# Substitutions in a nanobody against molybdopterin synthase sulfur carrier subunit

The target is the molybdopterin synthase sulfur carrier subunit from Nitrosomonadales.

Target sequence: MQIKILYFGRPSENLKLSDEMVEVPSDISTLSELLAWLRLRGDNWAQELTEARVRCAINQEFSAWTAEIRDKDEVALFSPISGG

Starting nanobody, numbered sequentially along the chain: QLQLVESGGGLVQPGGSLRLSCEASGFITDFLLSGWYRQAPGKQRELVAYITRGGYTYYADSVKGRFTISRDNAKNTVYLQMNSLRPEDTAIYYCAKIYIDSGGTSYYYWGKGTPVTVSS

Predicted starting complex, target first:
């Protein structure tokens, strides 16, 4: 499954990345699973990408962490405090 | 709390093999993902390999073709077979597992690490 991930605010600043195309194992199917999978990349990823620190959207719609992701989805991860 | 117990590390000559094991003690048997990290002295911890619940595997480029991750669900155990070992594989190897409950809450488990030394 291939998706595009967009990072805004604190996640983007601290991970030094604005977006990426990602090949995701097909048995990772929810936003919470995707978040956990991204945290495996390193300590800074695990520190920044927590359900307490970020919110999520699929295809420009705010989504619950239990929401399913599908092939070609655009997933946004962003700080709710950023700019505010 | 669930405990992860690594074993199988040790001292080995270049070109040798080791098999690491990570057994999960506790009630969780349906992990989303199980994997291995390593940390060499003075370096950051790096992801080595993982296997997902559905059997998808990942390997870092530095170990691809030499290391194989596998699991035995009956024993709640994940393995890392390390062949053609090189001095640069010297590190403490850590088992990690991820569980996600029905409400979407993620739980991360880490072993204490098992040292691997590859030297002539």
């Amino acid at each position: 499954m291939q998706i595009k991930i967009l990072y805004f605010g604190r996640p983007s600043e601290n991970l030094k990345l604005s977006d990426e195309m990602v090949e995701v194992p097909s048995d990772i199917s929810t936003l919470s699973e995707l978040l956990a999978w991204l945290r495996l990349r390193g300590d800074n990823w695990a520190q920044e990408l927590t359900e307490a620190r970020v919110r999520c959207a699929i295809n420009q719609e705010f989504s619950a962490w239990t929401a399913e992701i599908r092939d070609k989805d655009e997933v946004a991860l962003f700080s709710p405090i950023s700019g505010g | 709390q669930l405990q992860l117990v690594e074993s199988g590390g040790g001292l080995v000559q270049p070109g040798g093999s080791l098999r690491l094991s990570c057994e999960a003690s506790g009630f969780i048997t349906d992990f989303l993902l199980s994997g291995w990290y390593r940390q060499a002295p003075g370096k950051q911890r790096e992801l080595v390999a993982y296997i997902t619940r559905g059997g998808y595997t990942y390997y870092a480029d530095s170990v691809k073709g030499r290391f194989t991750i596998s699991r035995d669900n009956a024993k709640n155990t994940v393995y890392l077979q390390m062949n053609s070992l090189r001095p640069e594989d010297t590190a403490i190897y850590y088992c990690a597992k991820i569980y996600i409950d029905s409400g979407g809450t993620s739980y991360y488990y880490w072993g204490k690490g098992t040292p691997v030394t590859v030297s002539s």

All structures, and the effect of every sequence change, are inferred from computational predictions rather than measured.

## Round 1: I100V

It seems that I100V, when placed in the starting template, is inconsequential for predicted binding. In CDR3, I100 rests against target S32 and E33. The shorter valine keeps only E33, which suggests that the S32 contact is dispensable. The template is unchanged.

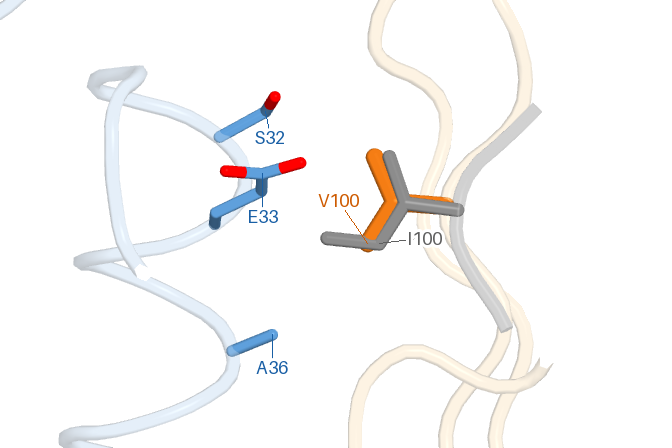
I100V beside target S32, E33 and A36, with the old side chain gray, the new one orange and target residues blue. Here and below, any dashes link polar atoms that lie close in one sampled model; the discussion ignores those that don't recur across predictions.

## Round 2: G104L

The G104L variant is predicted to leave the nanobody less able to bind the target. G104, in CDR3, only grazes target S32, E51 and T66. The leucine variant cannot be placed reliably on the target, so its contacts offer no explanation. The template keeps glycine.

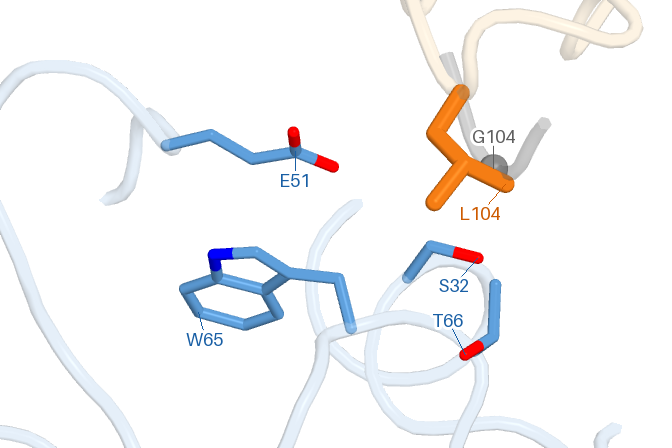
G104L with target S32, E51, W65 and T66.

## Round 3: G55E

The G55E substitution seems to do nothing for modelled binding. Glycine and glutamate at this CDR2 position both make only marginal contact with target D27, so the added negative charge probably stays too far away to matter. It is not carried forward.

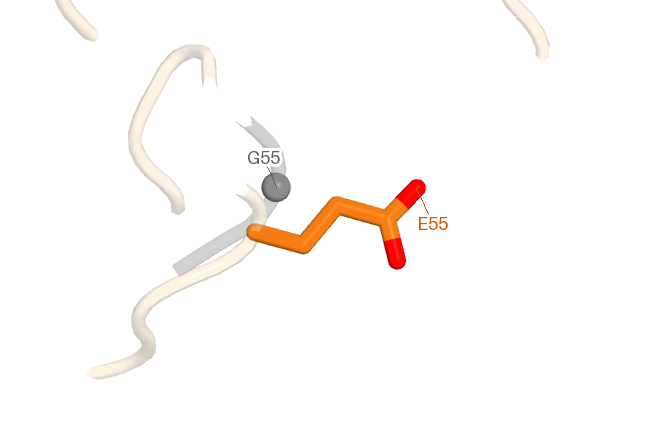
G55E, with no target residue near enough to be drawn.

## Round 4: G54S

Following G54S, the complex is predicted to be about equally stable. The backbone of G54, in CDR2, hydrogen-bonds to target D27. Serine preserves that bond and adds one through its side chain, but the salt bridge between binder R53 and target E33 disappears. Gain and loss may cancel, and the template retains G54.

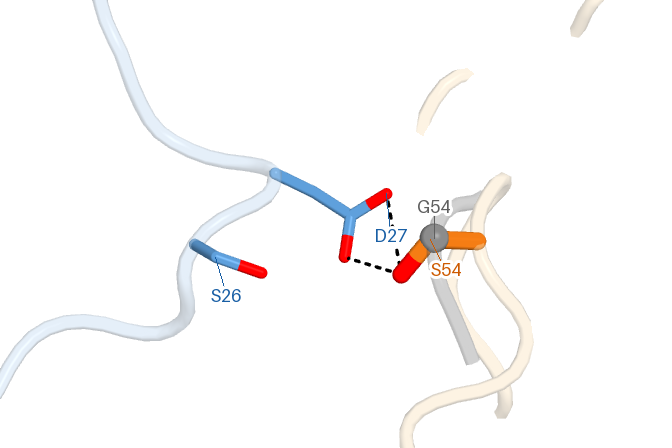
G54S with target S26 and D27.

## Round 5: G104H

Following G104H, the nanobody is expected to bind about as tightly as the template. Where glycine made little contact, histidine lies against target T30 and T66 and hydrogen-bonds to target S32, which binder I100 no longer contacts. Since histidine is tolerated, bulk alone is unlikely to explain the leucine result; polarity may matter here. The substitution is not kept.

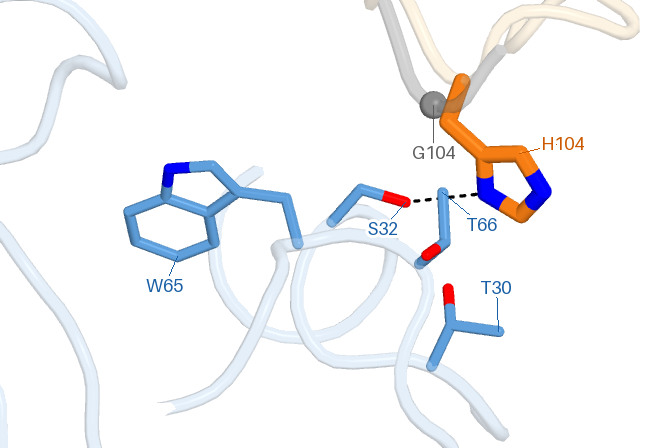
G104H with target T30, S32, W65 and T66.

## Round 6: T52K and Y56F

Together, T52K and Y56F are flagged for a predicted loss of affinity. In the template's CDR2, T52 hydrogen-bonds to target D27 and Y56 leans on target P25. The variant has no dependable pose, and the loss cannot be assigned to either substitution alone. Neither is retained.

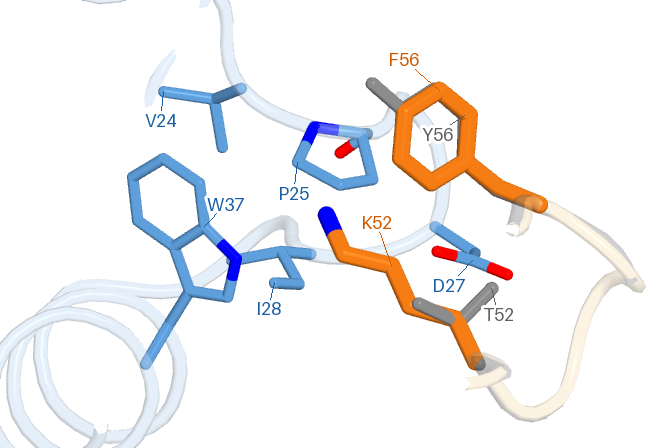
T52K and Y56F, laid onto the template's pose, with target V24, P25, D27, I28 and W37.

## Round 7: Y108D

Placed in the template, Y108D appears favorable to predicted binding. Y108, in CDR3, lies against target A36 and R39 and hydrogen-bonds to R39. Aspartate replaces these contacts with a salt bridge to R39. Binder S106 also gains a hydrogen bond to that arginine, while binder I98 loses contact with target L40. Pairing the arginine's positive charge is probably worth more than the aromatic packing given up. This variant becomes the template.

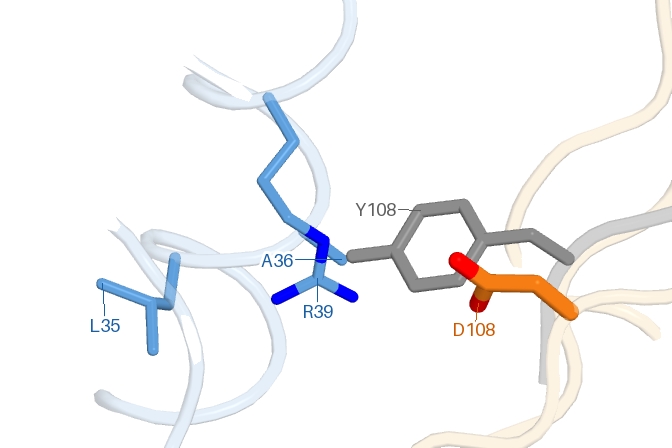
Y108D with target L35, A36 and R39.

## Round 8: T52N

The T52N variant is predicted to be far less able to bind the target. Binder T52 both hydrogen-bonds to target D27 and sits snugly against it, whereas asparagine yields no reliable arrangement of the complex. Asparagine can also donate hydrogen bonds, so threonine's compact shape and the placement of its hydroxyl are probably what count. T52 stays.

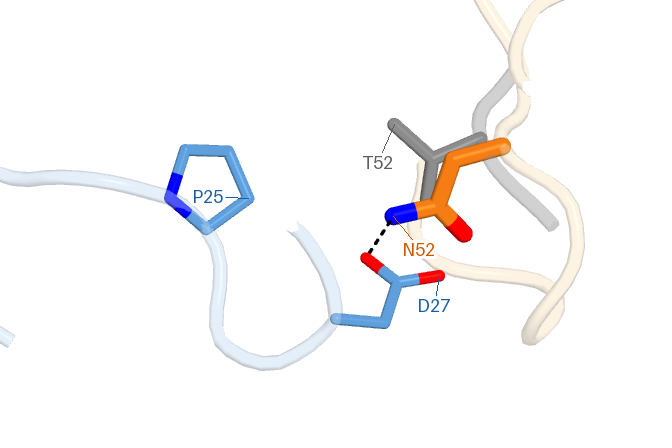
T52N with target P25 and D27.

## Round 9: I100V

The I100V substitution, now made alongside D108, seems to help modelled binding. As before, valine keeps target E33 and gives up S32. This time binder L33 gains contact with target A36 and binder S106 hydrogen-bonds to target E51, although binder R53 loses its salt bridge to E33. The substitution was neutral in round 1, so its value depends on the background: with D108 present, the smaller side chain may let CDR3 settle differently. V100 joins the template.

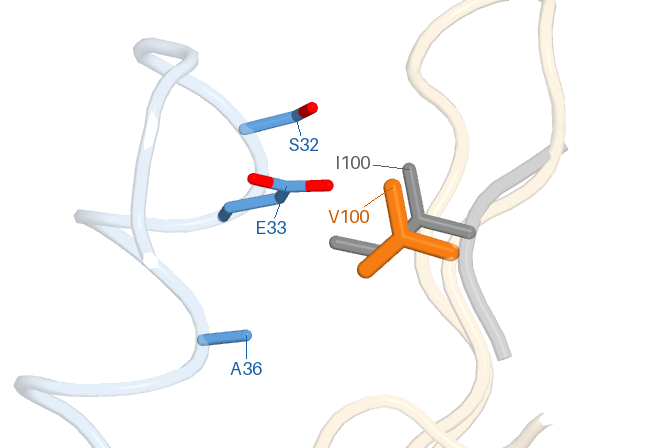
I100V with target S32, E33 and A36.

## Round 10: T52K and T105V

Following T52K and T105V, the complex is predicted to be far less stable. In the template, T52 hydrogen-bonds to target D27, and T105 in CDR3 only brushes target E51. No trustworthy pose emerges for the variant. Earlier rounds make position 52 the likelier cause, even though lysine's charge complements D27, but the pair does not isolate it. Both substitutions are set aside.

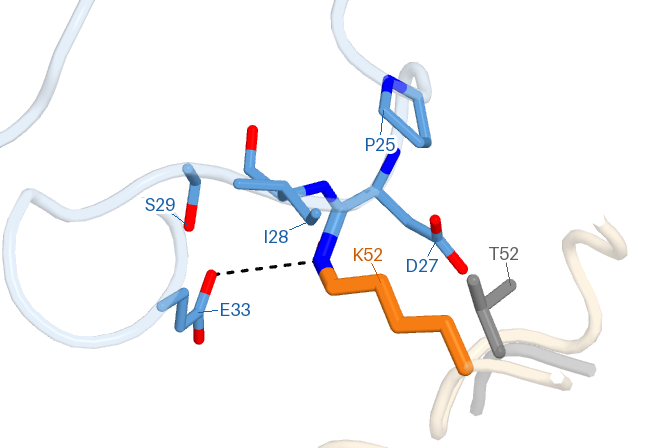
T52K with target P25, D27, I28, S29 and E33.

## Round 11: T52N and T105R

With T52N and T105R, the nanobody is expected to bind far less tightly than the template. The substitutions remove the hydroxyl that bonds to target D27 and alter a residue at the fringe of target E51, and the resulting pose is uncertain. T52N alone caused a large predicted loss in round 8 and could account for this one. T105R does not rescue it, and the template stands.

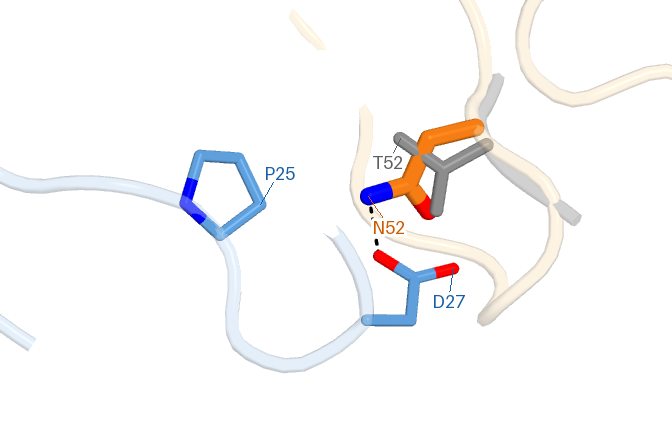
T52N beside target P25 and D27.

## Round 12: D108S

D108S is flagged for a large predicted loss of affinity. The salt bridge to target R39 disappears, and serine forms no consistent contact in its place. Binder L33 and I98 also part from target A36, and binder L47 from target L40. The charge pair may therefore help hold the neighboring hydrophobic surfaces together. The template keeps D108.

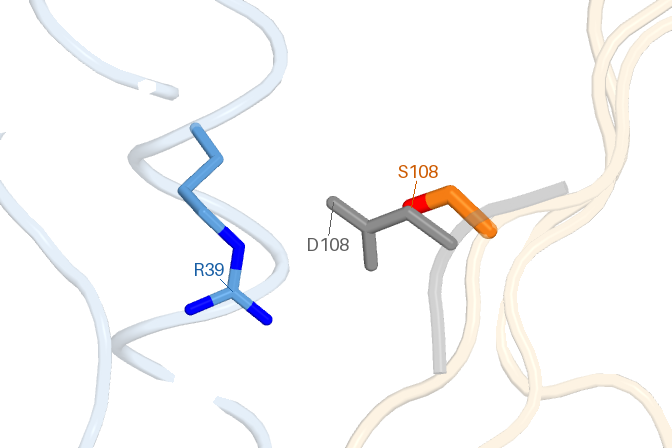
D108S with target R39.

## Round 13: G55L and Y56R

It seems that G55L and Y56R, placed together in the template, make little difference to predicted binding. Leucine, like glycine, scarcely reaches target D27. Arginine maintains tyrosine's contact with target P25, plausibly through its aliphatic stem, and adds a hydrogen bond to target S26. Both positions appear permissive, though offsetting effects cannot be excluded. The pair is not carried forward.

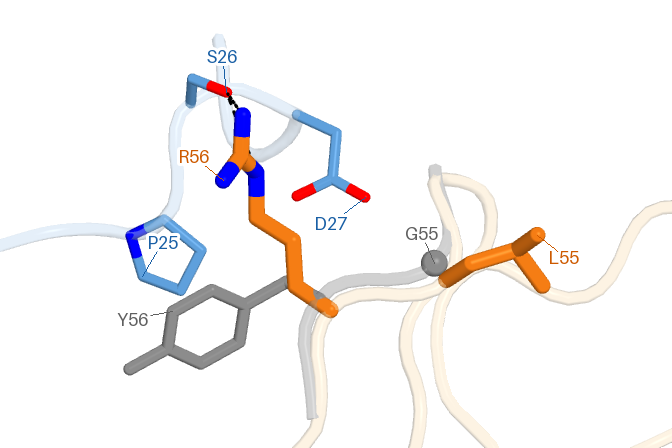
G55L and Y56R with target P25, S26 and D27.

## Round 14: G54R and T105H

The variant with G54R and T105H is predicted to be much less able to bind the target. R54 keeps the backbone hydrogen bond to target D27 and also rests against that residue, while H105, like threonine, hardly meets target E51. Binder R53 gains a backbone hydrogen bond to D27 and recovers its salt bridge to target E33.

However, the contacts gained in round 9 vanish: binder L33 leaves target A36, and binder S106 loses a hydrogen bond to E51. These losses may contribute, but the contacts do not clearly explain so large a drop or show which substitution causes it. Neither is kept.

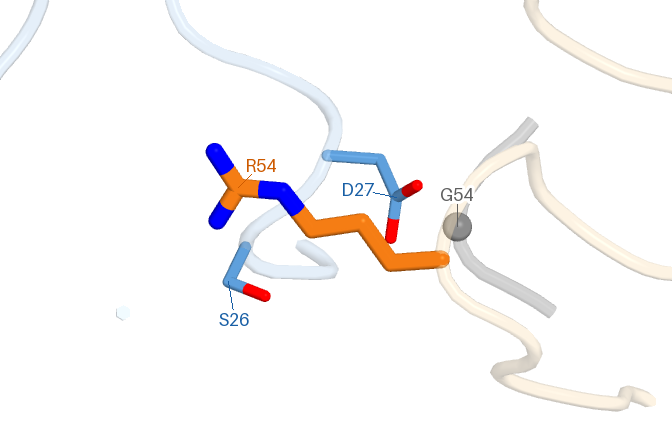
G54R with target S26 and D27.

## Round 15: S102D and D108M

The combination of S102D and D108M seems to hurt modelled binding. CDR3 position 102 remains at the margin of target T66 with either residue. Methionine at 108 gives up the salt bridge to target R39 and only skims target L40. Binder I98 regains L40 and binder R53 regains its bridge to target E33, while binder L33 loses target A36. Given round 12, the missing charge at 108 is the likelier cause, although S102D is not tested alone. The template is unchanged.

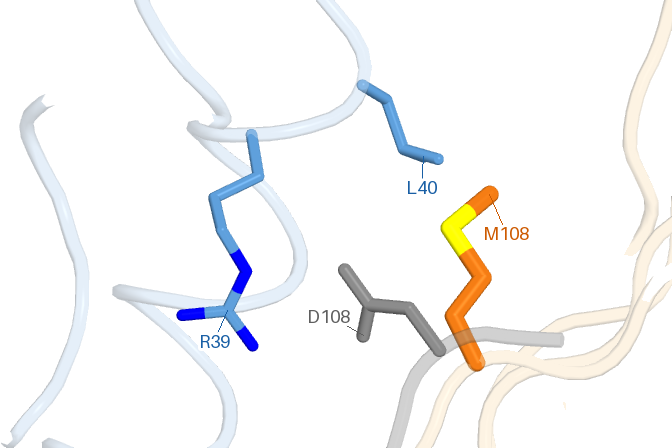
D108M with target R39 and L40.

## Round 16: I98T and T105K

Following I98T and T105K, the complex is predicted to be more stable. In CDR3, I98 rests on target A36, whereas threonine makes only glancing contact with target A36 and R39. K105 stays peripheral to target E51, as T105 was. Binder R53 recovers its salt bridge to target E33, and binder L33 loses contact with target W37.

Lysine may attract E51 at a distance, but it forms no salt bridge, and the R53 bridge also returned in unfavorable variants. The contacts thus leave the gain largely unexplained, and neither substitution can be credited alone. Both enter the template.

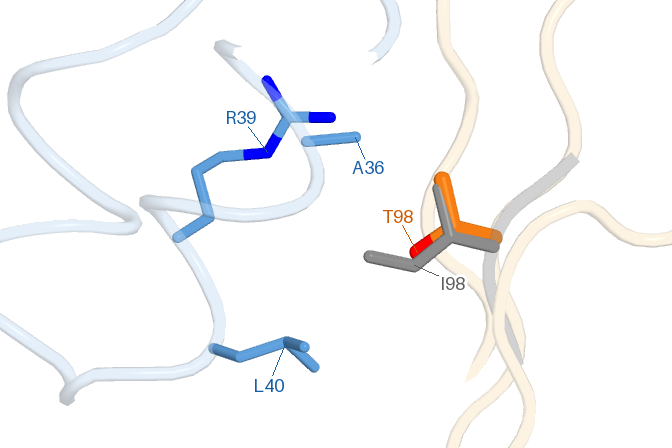
I98T with target A36, R39 and L40.

## Final design and target preferences

The best design is the round 16 variant, which carries I98T, I100V, T105K and Y108D. Its predicted binding is far better than that of the start, and its interface is modelled with moderate confidence.

Final sequence: QLQLVESGGGLVQPGGSLRLSCEASGFITDFLLSGWYRQAPGKQRELVAYITRGGYTYYADSVKGRFTISRDNAKNTVYLQMNSLRPEDTAIYYCAKTYVDSGGKSYDYWGKGTPVTVSS

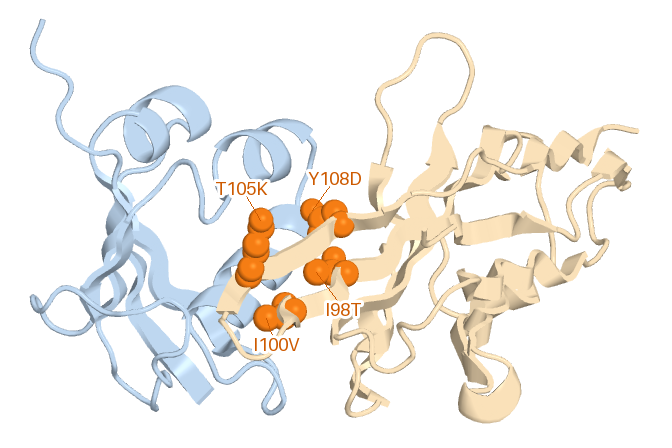
The final complex, with the target pale blue, the binder pale orange and side chains that differ from the start as orange spheres.

The predictions favor a binder with two polar anchors. One is aspartate at 108, paired with target R39 and supported by binder S106, which hydrogen-bonds to target R39 and E51. The other is threonine at 52, which engages target D27 together with the backbone of binder G54.

Hydrophobic and aromatic binder residues cover the adjoining target surface: L32 meets I28 and E33, L33 meets A36 and L40, Y50 meets W37 and L40, and Y37 hydrogen-bonds to the L40 backbone. Binder R45 and R53 pair with target D43 and E33, respectively. None of these binder positions is varied, so their importance is inferred from contacts alone.

The predictions also favor valine at 100 once D108 is present, and T98 with K105 as a pair. They tolerate the substitutions tried at 55, arginine at 56 alongside L55, serine at 54 and histidine at 104, although the added hydrogen bonds bring no clear gain. They disfavor neutral residues at 108, asparagine and probably lysine at 52, leucine at 104, and G54R combined with T105H.